Ranking nanobody variants against a Pseudomonas DUF2218 protein

The target is a DUF2218 domain-containing protein from Pseudomonas, possibly a single domain of the full protein. The site is a mostly helical surface, with a few loop residues, where charged and hydrophobic side chains lie close together.

Target sequence: MTISRATVQTDQPGRYILRLSKHWGHKFAVTFDNERSHIDLGDSICELVADSNALHVVLHAPDELTDELQVVIAEHLQRFAPRETQLSFVWTQDNEQGNLKA

Starting nanobody: EVQLVESGGGLVQPGGSLRLSCAASGFFFMLWQMSWVRQAPGKGLEWIGRIWDDGITAYNPSLKSLVTISRDNSKNTLYLQMNSLRAEDTATYYCATTYLIGGGRYIFGYWGQGTTVTVSS

Backbone model:
């Protein structure tokens, strides 16, 4: 299991929590409110957490699924963005060399 | 490994109909947006349409009345229904994974090998 994270700058983090949670709630077990979402993808878990100017994304996935699911999550969130908004995703893994101590 | 395998091509008469299939494996197909793309002999690639993971579609406006894209996520299969076929629809047809990159732009990731449709008058 790998834990990876992205912090997405946005003044509307709740937009993405609501939209992704409702979209995937038809297929997966999802619990959410205005500030958090927990999405059980089966072998993986996607968590969303709102901050005042950011959306925090946490992915718990097997190593072999991590890259694919990062792409899927990013693509879905981008689709829920306003028409002219470009989201930026920089994924980091927990315990990646240099990331925790820099 | 990711595989996309198109099938269902062949020779068809003008005015006929044909259903193409794209069998997917090696990735989480049910979560991916998919496209159909075609290439007529000696021409560039022409995007036909795309389908999101929940079945919402978008089409090339010039082809919208002739084609329908569908998917069966339980079978990892993408479909293209083509009707009222014309000689200009002669092409190699590909399925591809599709990826939104913002600003309304899409790129294609993995591609199938294609299936050839010939519309003969």
């Amino acid at each position: 299991m790998t834990i990876s994270r992205a912090t997405v700058q946005t003044d509307q983090p709740g937009r993405y929590i609501l939209r992704l949670s409702k979209h995937w709630g038809h297929k997966f077990a999802v619990t959410f409110d205005n500030e958090r979402s927990h999405i059980d993808l089966g072998d993986s878990i996607c968590e969303l957490v709102a901050d005042s100017n950011a959306l925090h994304v946490v992915l718990h996935a097997p190593d072999e699924l991590t890259d694919e699911l990062q792409v899927v999550i990013a693509e879905h969130l981008q689709r829920f963005a306003p028409r002219e908004t470009q989201l930026s995703f920089v994924w980091t893994q927990d315990n990646e060399q240099g990331n925790l101590k820099a | 490994e990711v595989q996309l395998v198109e099938s269902g091509g062949g020779l068809v008469q003008p005015g006929g109909s044909l259903r193409l299939s794209c069998a997917a494996s090696g990735f989480f197909f049910m979560l991916w947006q998919m496209s159909w793309v075609r290439q007529a002999p000696g021409k560039g690639l022409e995007w036909i349409g795309r389908i999101w993971d929940d079945g919402i579609t978008a089409y090339n406006p010039s082809l919208k009345s002739l084609v329908t894209i569908s998917r069966d996520n339980s079978k990892n299969t993408l479909y293209l229904q083509m009707n009222s076929l014309r000689a200009e629809d002669t092409a190699t047809y590909y399925c591809a994974t599709t990826y939104l990159i913002g600003g309304g732009r899409y790129i294609f990731g993995y591609w199938g090998q294609g299936t050839t449709v010939t519309v003969s008058s």

Residues are numbered sequentially along each chain, without an antibody numbering scheme. All structures and shifts in binding here are predictions, not measurements. Each step alters the nanobody's binding loops (CDR1, CDR2 and CDR3) and is compared with the reference, the highest-ranked design so far.

Step 1 combines Q33W in CDR1 with W52L and D54S in CDR2. Gln33 hydrogen-bonds to the target's Glu75, Trp52 lies against target His23, His76 and Arg79 with a hydrogen bond to His76, and Asp54 rests on His23. The variant ranks far lower. It has no reliable modelled pose, and the loss cannot be assigned to any one change.

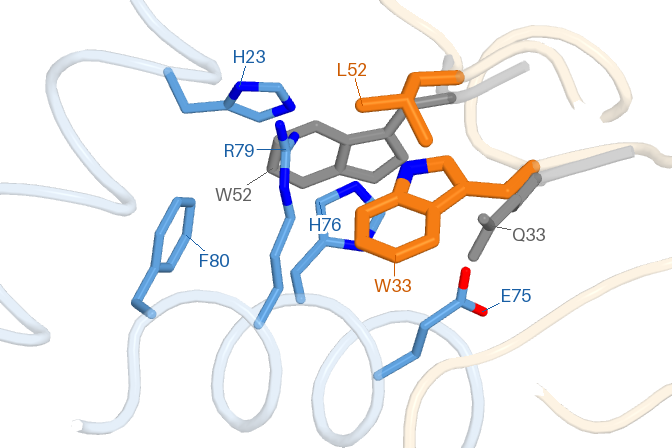
W52L and Q33W near target His23, Glu75, His76 and Arg79, with old side chains in gray, new ones in orange and target residues in blue. Each close-up shows one of several predicted models, with close polar atoms joined by dashes; the text goes by what most predictions agree on, which may be fewer bonds.

Step 2 makes D54Q alone, replacing the aspartate that leans on target His23. This also ranks far lower. No dependable pose emerges, but aspartate's short reach or negative charge may matter beside the histidine.

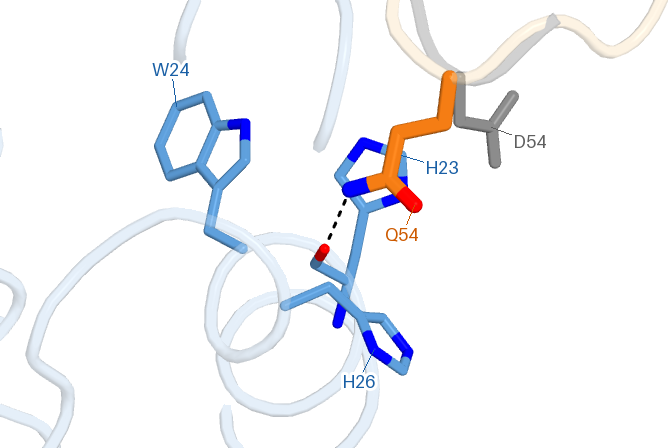
D54Q beside target His23, Trp24 and His26.

Step 3 brings together W32Y, D54L and G102S, one in each loop. Trp32 covers the target's Glu68, Val71 and Val72 and hydrogen-bonds to Glu68. Asp54 meets target His23, while Gly102 only grazes target Gln78 and Gln86. The trio ranks lower, with a placement too uncertain to show why.

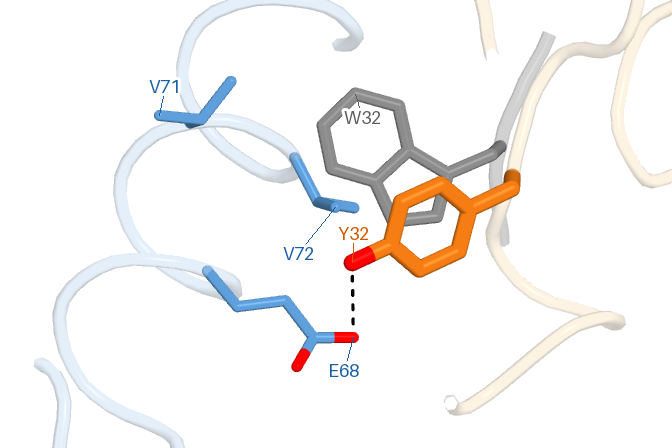
W32Y with target Glu68, Val71 and Val72.

Step 4 isolates W32Y, at the tryptophan spanning target Glu68 and the two valines. On its own it ranks far lower, so the other two changes in step 3 may have softened the loss. The new contacts are uncertain, but tyrosine's single ring probably cannot reproduce the indole's mix of broad cover and a well-placed hydrogen bond.

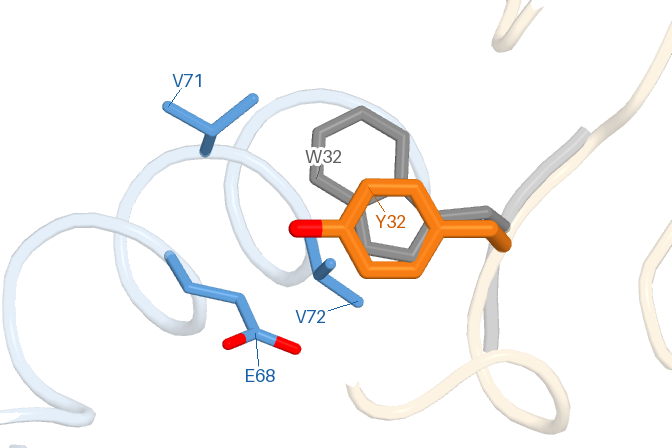
W32Y against the target's Glu68, Val71 and Val72.

Step 5 tries M30Y in CDR1, where Met30 makes a backbone hydrogen bond to target Lys27. The design ranks lower. Without a trustworthy pose, one can only suggest that a rigid ring fits less easily than flexible methionine.

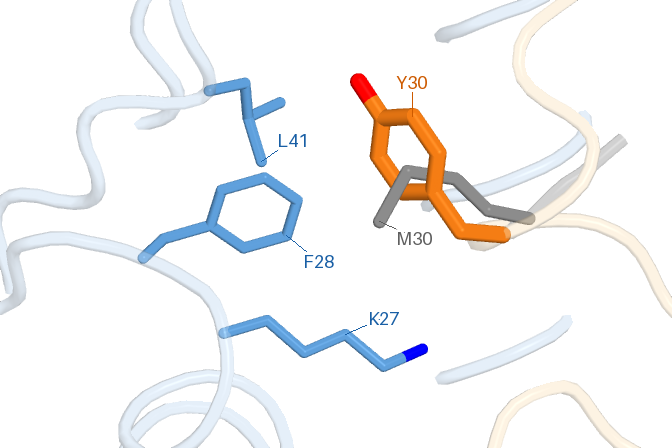
M30Y near target Lys27, Phe28 and Leu41.

Next door, step 6 makes L31N. Leu31 nestles among the target's Trp24, Phe28 and Val72. Asparagine ranks lower. The variant cannot be placed with confidence, though a polar amide is likely a poor partner for this hydrophobic patch.

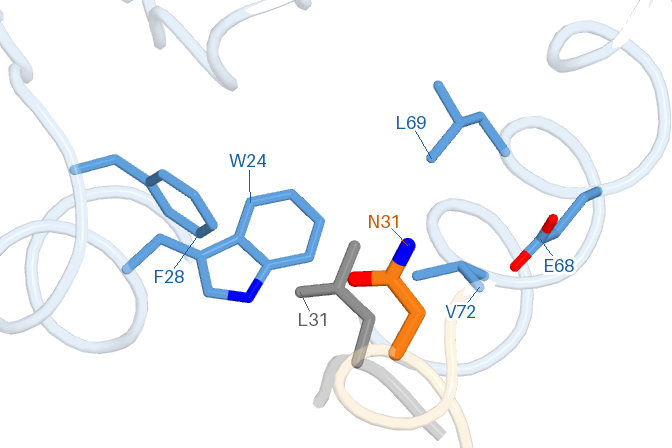
L31N, laid onto the earlier design's pose, among target Trp24, Phe28 and Val72.

Step 7 moves to CDR3 with Y99I, replacing a tyrosine that lies on target Val71 and Glu75. The result ranks far higher and becomes the reference. Ile99 keeps only the Val71 contact, while the binder's Asp53 settles against target His76 and loses a salt bridge to Lys27. The contacts alone do not explain so large a gain; perhaps a smaller side chain lets the loops seat more comfortably.

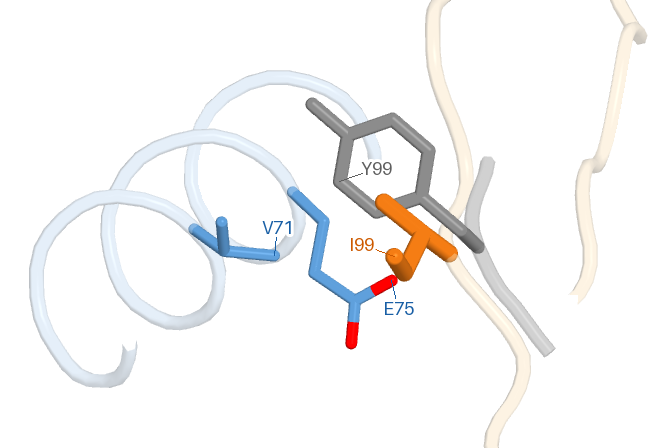
Y99I beside target Val71 and Glu75.

Step 8 makes L100Y. In the reference, Leu100 touches target Gln78 and Arg79 and forms a backbone hydrogen bond to Glu75. Tyrosine ranks higher and is carried forward. It retains those contacts and also presses against Glu75, suggesting that a flat ring with a polar tip suits these long, polar side chains.

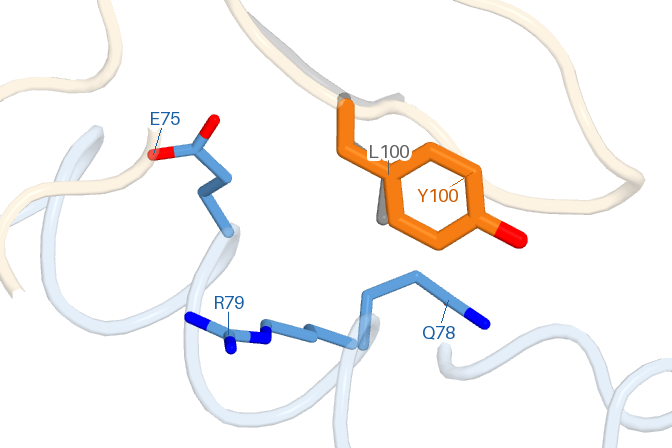
L100Y with target Glu75, Gln78 and Arg79.

Step 9 changes all three loops with F28M, W52S and I99T. The binder's Phe28 has a backbone hydrogen bond to target Glu68, Trp52 now lies on target Glu75 and Arg79, and Ile99 touches target Val71. The combination ranks higher, and all three changes enter the reference. Met28 keeps the bond and adds packing against Glu68 and Leu69, Ser52 just brushes Arg79, and Thr99 rests on Glu75. The binder's Gln33 also gains contact with Arg79. The added packing may help, but no single change can take the credit.

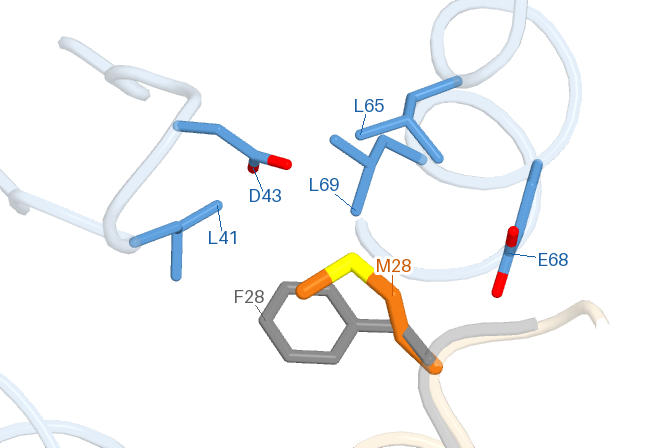
F28M among target Leu41, Leu65, Glu68 and Leu69.

Step 10 groups F27N and L31I in CDR1 with D54S. Phe27 makes only glancing contact with target Glu68, Leu31 sits on the hydrophobic patch around target Trp24, and Asp54 touches target His23. Together they rank far lower. No reliable pose is available to separate their effects.

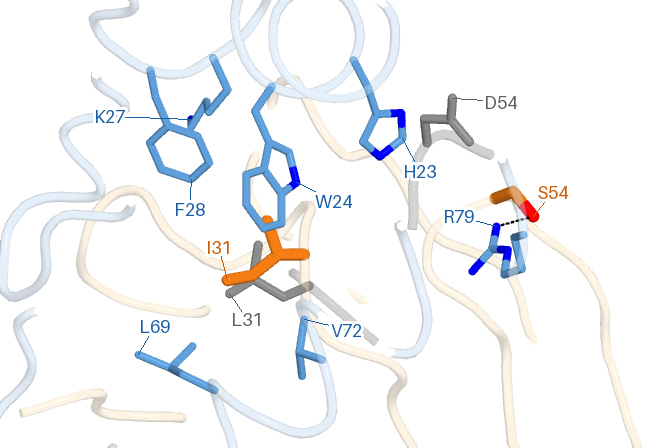
L31I and D54S near target His23, Trp24, Phe28 and Val72.

Step 11 joins D54E to the CDR3 changes G103A and R105Y. Asp54 rests on target His23, Gly103 skims target Arg83 and Gln86, and Arg105 just reaches Gln86. This set ranks far lower. Glu54 adds a hydrogen bond to His23, Ala103 still grazes Arg83, and Tyr105 finds no steady partner. These small contact differences leave the drop unexplained.

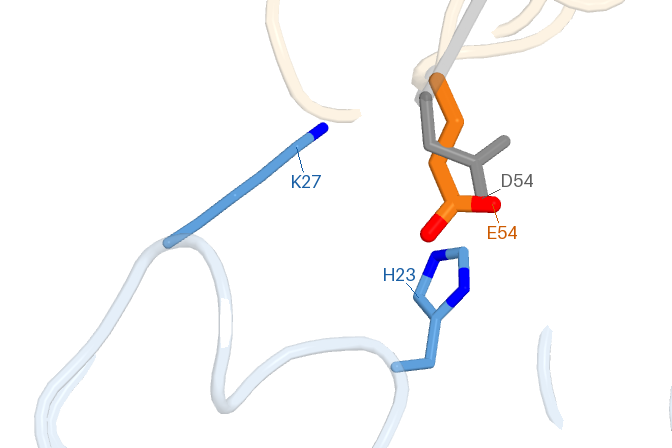
D54E beside target His23 and Lys27.

Step 12 takes F27N by itself, replacing a ring that hardly meets target Glu68. It ranks far lower. Asn27 lightly touches target Asp43, and the backbone hydrogen bonds from Met28 to target Glu68 and from Tyr100 to target Glu75 disappear. Phe27 may therefore support the loop shape that positions other residues.

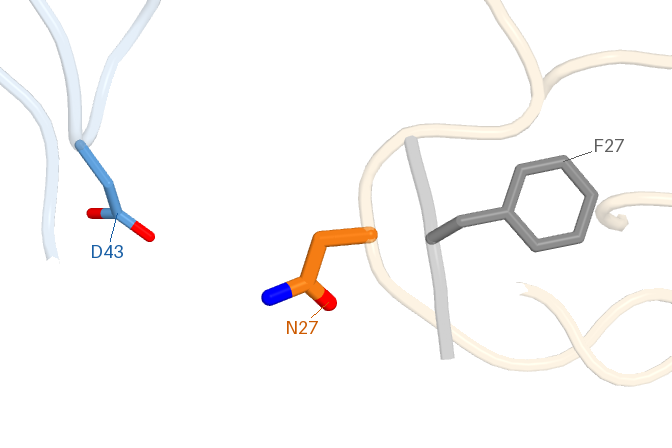
F27N near target Asp43, with the old binder laid onto the new pose.

Step 13 makes D53G in CDR2. Asp53 now hydrogen-bonds to the target's His23 and His76, forms salt bridges with its Lys27 and Arg79, and has a backbone hydrogen bond to Lys27. With glycine, the design ranks far lower. Only a faint Lys27 contact survives at this position, while Met30 loses its bond to Lys27 and Asp54 leaves His23. The carboxylate appears to anchor this whole region.

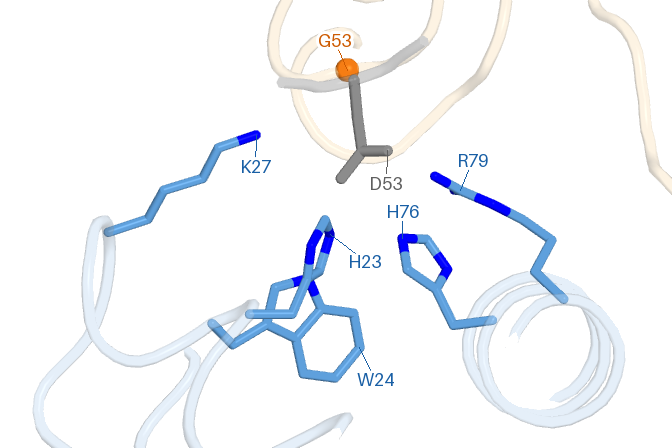
D53G among target His23, Lys27, His76 and Arg79.

Step 14 tries M28N, where methionine lies against target Glu68 and Leu69 and has a backbone bond to Glu68. The variant ranks lower. Asn28 gains another hydrogen bond to Glu68 but gives up Leu69, and Tyr100 loses its backbone bond to target Glu75. The new polar contact seemingly does not repay those losses.

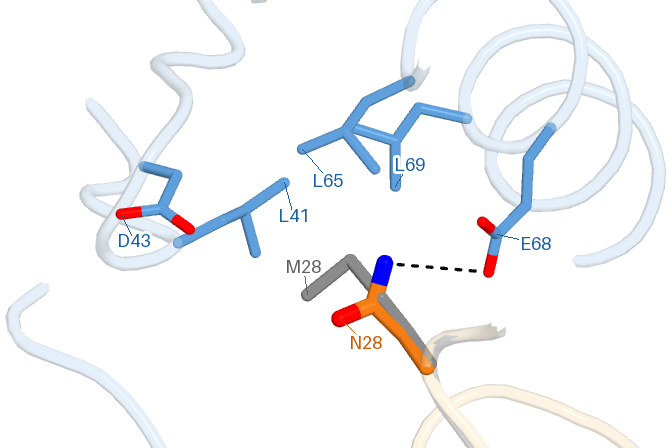
M28N with target Leu41, Leu65, Glu68 and Leu69.

Step 15 makes Y100Q, exchanging the ring that spans target Glu75, Gln78 and Arg79. Glutamine ranks far lower. It preserves the backbone bond to Glu75 and packs against Glu75 and Arg79, but no longer against Gln78. Both leucine and tyrosine reach Gln78, so that contact, or their larger nonpolar surface, may be what counts.

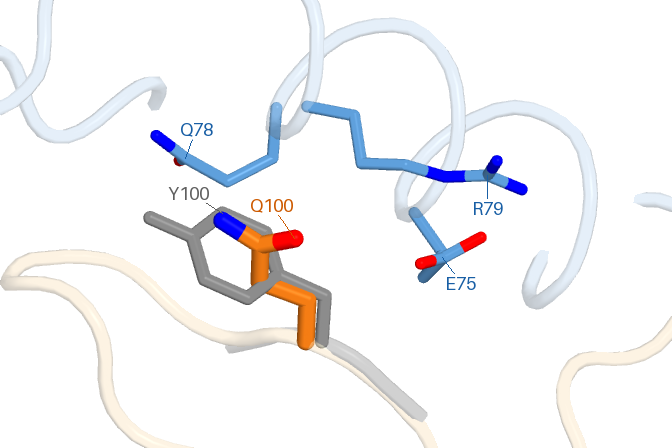
Y100Q beside target Glu75, Gln78 and Arg79.

Step 16 introduces G103R at a glycine in light contact with target Arg83 and Gln86. The two designs rank about level, and the reference stays. Arg103 makes a backbone-to-backbone hydrogen bond with Arg83, and its side chain probably contributes little.

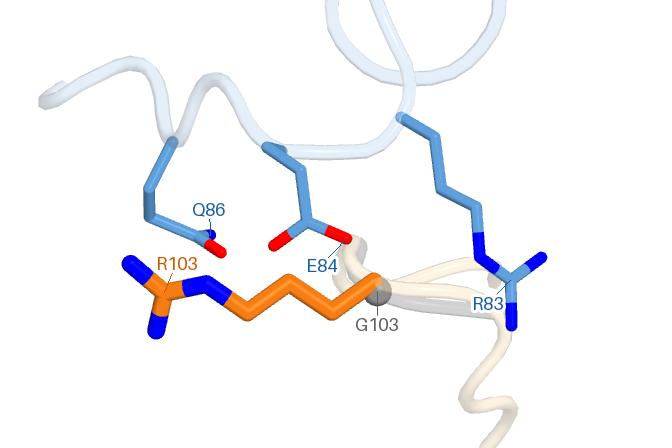
G103R near target Arg83, Glu84 and Gln86.

Step 17 makes W32V, at the tryptophan that bonds to target Glu68 and covers Val71 and Val72. This ranks lower. Val32 has no lasting contact with the target, presumably because it is too short to reach the helix and has no side-chain hydrogen-bond donor.

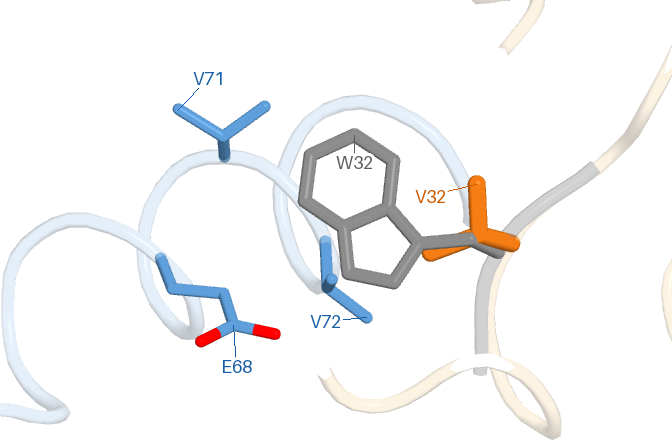
W32V with target Glu68, Val71 and Val72.

Step 18 tries D53Q, replacing the aspartate held among the target's His23, Lys27, His76 and Arg79. The design ranks far lower. Gln53 hydrogen-bonds to target Glu75, His76 and Arg79 and leans on His76, but the salt bridges are gone. The binder's Met28, Met30 and Gln33 each lose a contact too. As with glycine, the likely cause is the loss of a compact negative charge between basic residues.

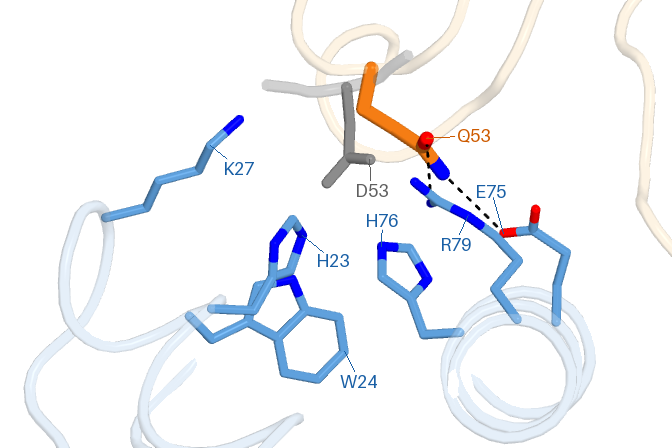
D53Q among target His23, Lys27, Glu75, His76 and Arg79.

The best design overall is the reference from step 9. It carries F28M, W52S, Y99T and L100Y relative to the start, ranks far higher than that design, and has a confidently predicted interface.

Final nanobody: EVQLVESGGGLVQPGGSLRLSCAASGFMFMLWQMSWVRQAPGKGLEWIGRISDDGITAYNPSLKSLVTISRDNSKNTLYLQMNSLRAEDTATYYCATTTYIGGGRYIFGYWGQGTTVTVSS

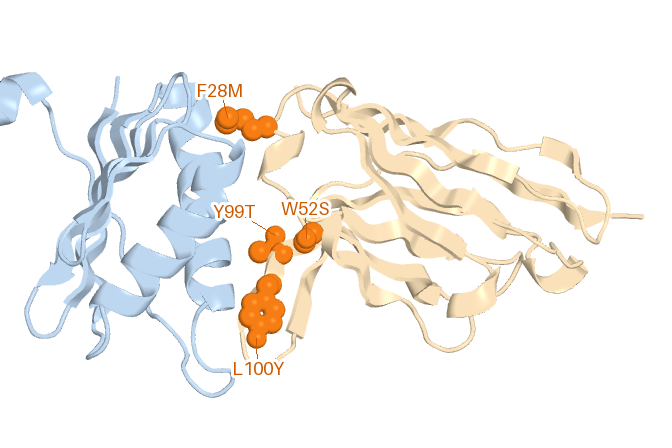
The whole final complex, with the target in pale blue, the binder in pale orange and the side chains that differ from the start as orange spheres.

Against this target, the predictions favor a short, acidic Asp53 facing the target's His23, Lys27, His76 and Arg79, with the binder's Asp54 kept beside it. In CDR1 they favor hydrophobic Leu31 on target Trp24, Phe28 and Val72, and the broad ring of Trp32 across target Glu68, Val71 and Val72. The top design also has flexible methionines at binder positions 28 and 30, and Gln33 bonding to target Glu75. In CDR3, the preference is for a compact, branched residue at 99 (isoleucine, or threonine in the combination tested) and for tyrosine at 100, over target Glu75, Gln78 and Arg79.

For predicted binding, the changes to avoid are removing the charge at binder position 53, shrinking Trp32, putting tyrosine at 30, and placing polar amides at 28, 31, 54 or 100. The binder's Phe27 is also worth keeping despite its slight contact with the target. An added hydrogen bond is no guarantee of a higher rank here, particularly when it costs a salt bridge or hydrophobic packing.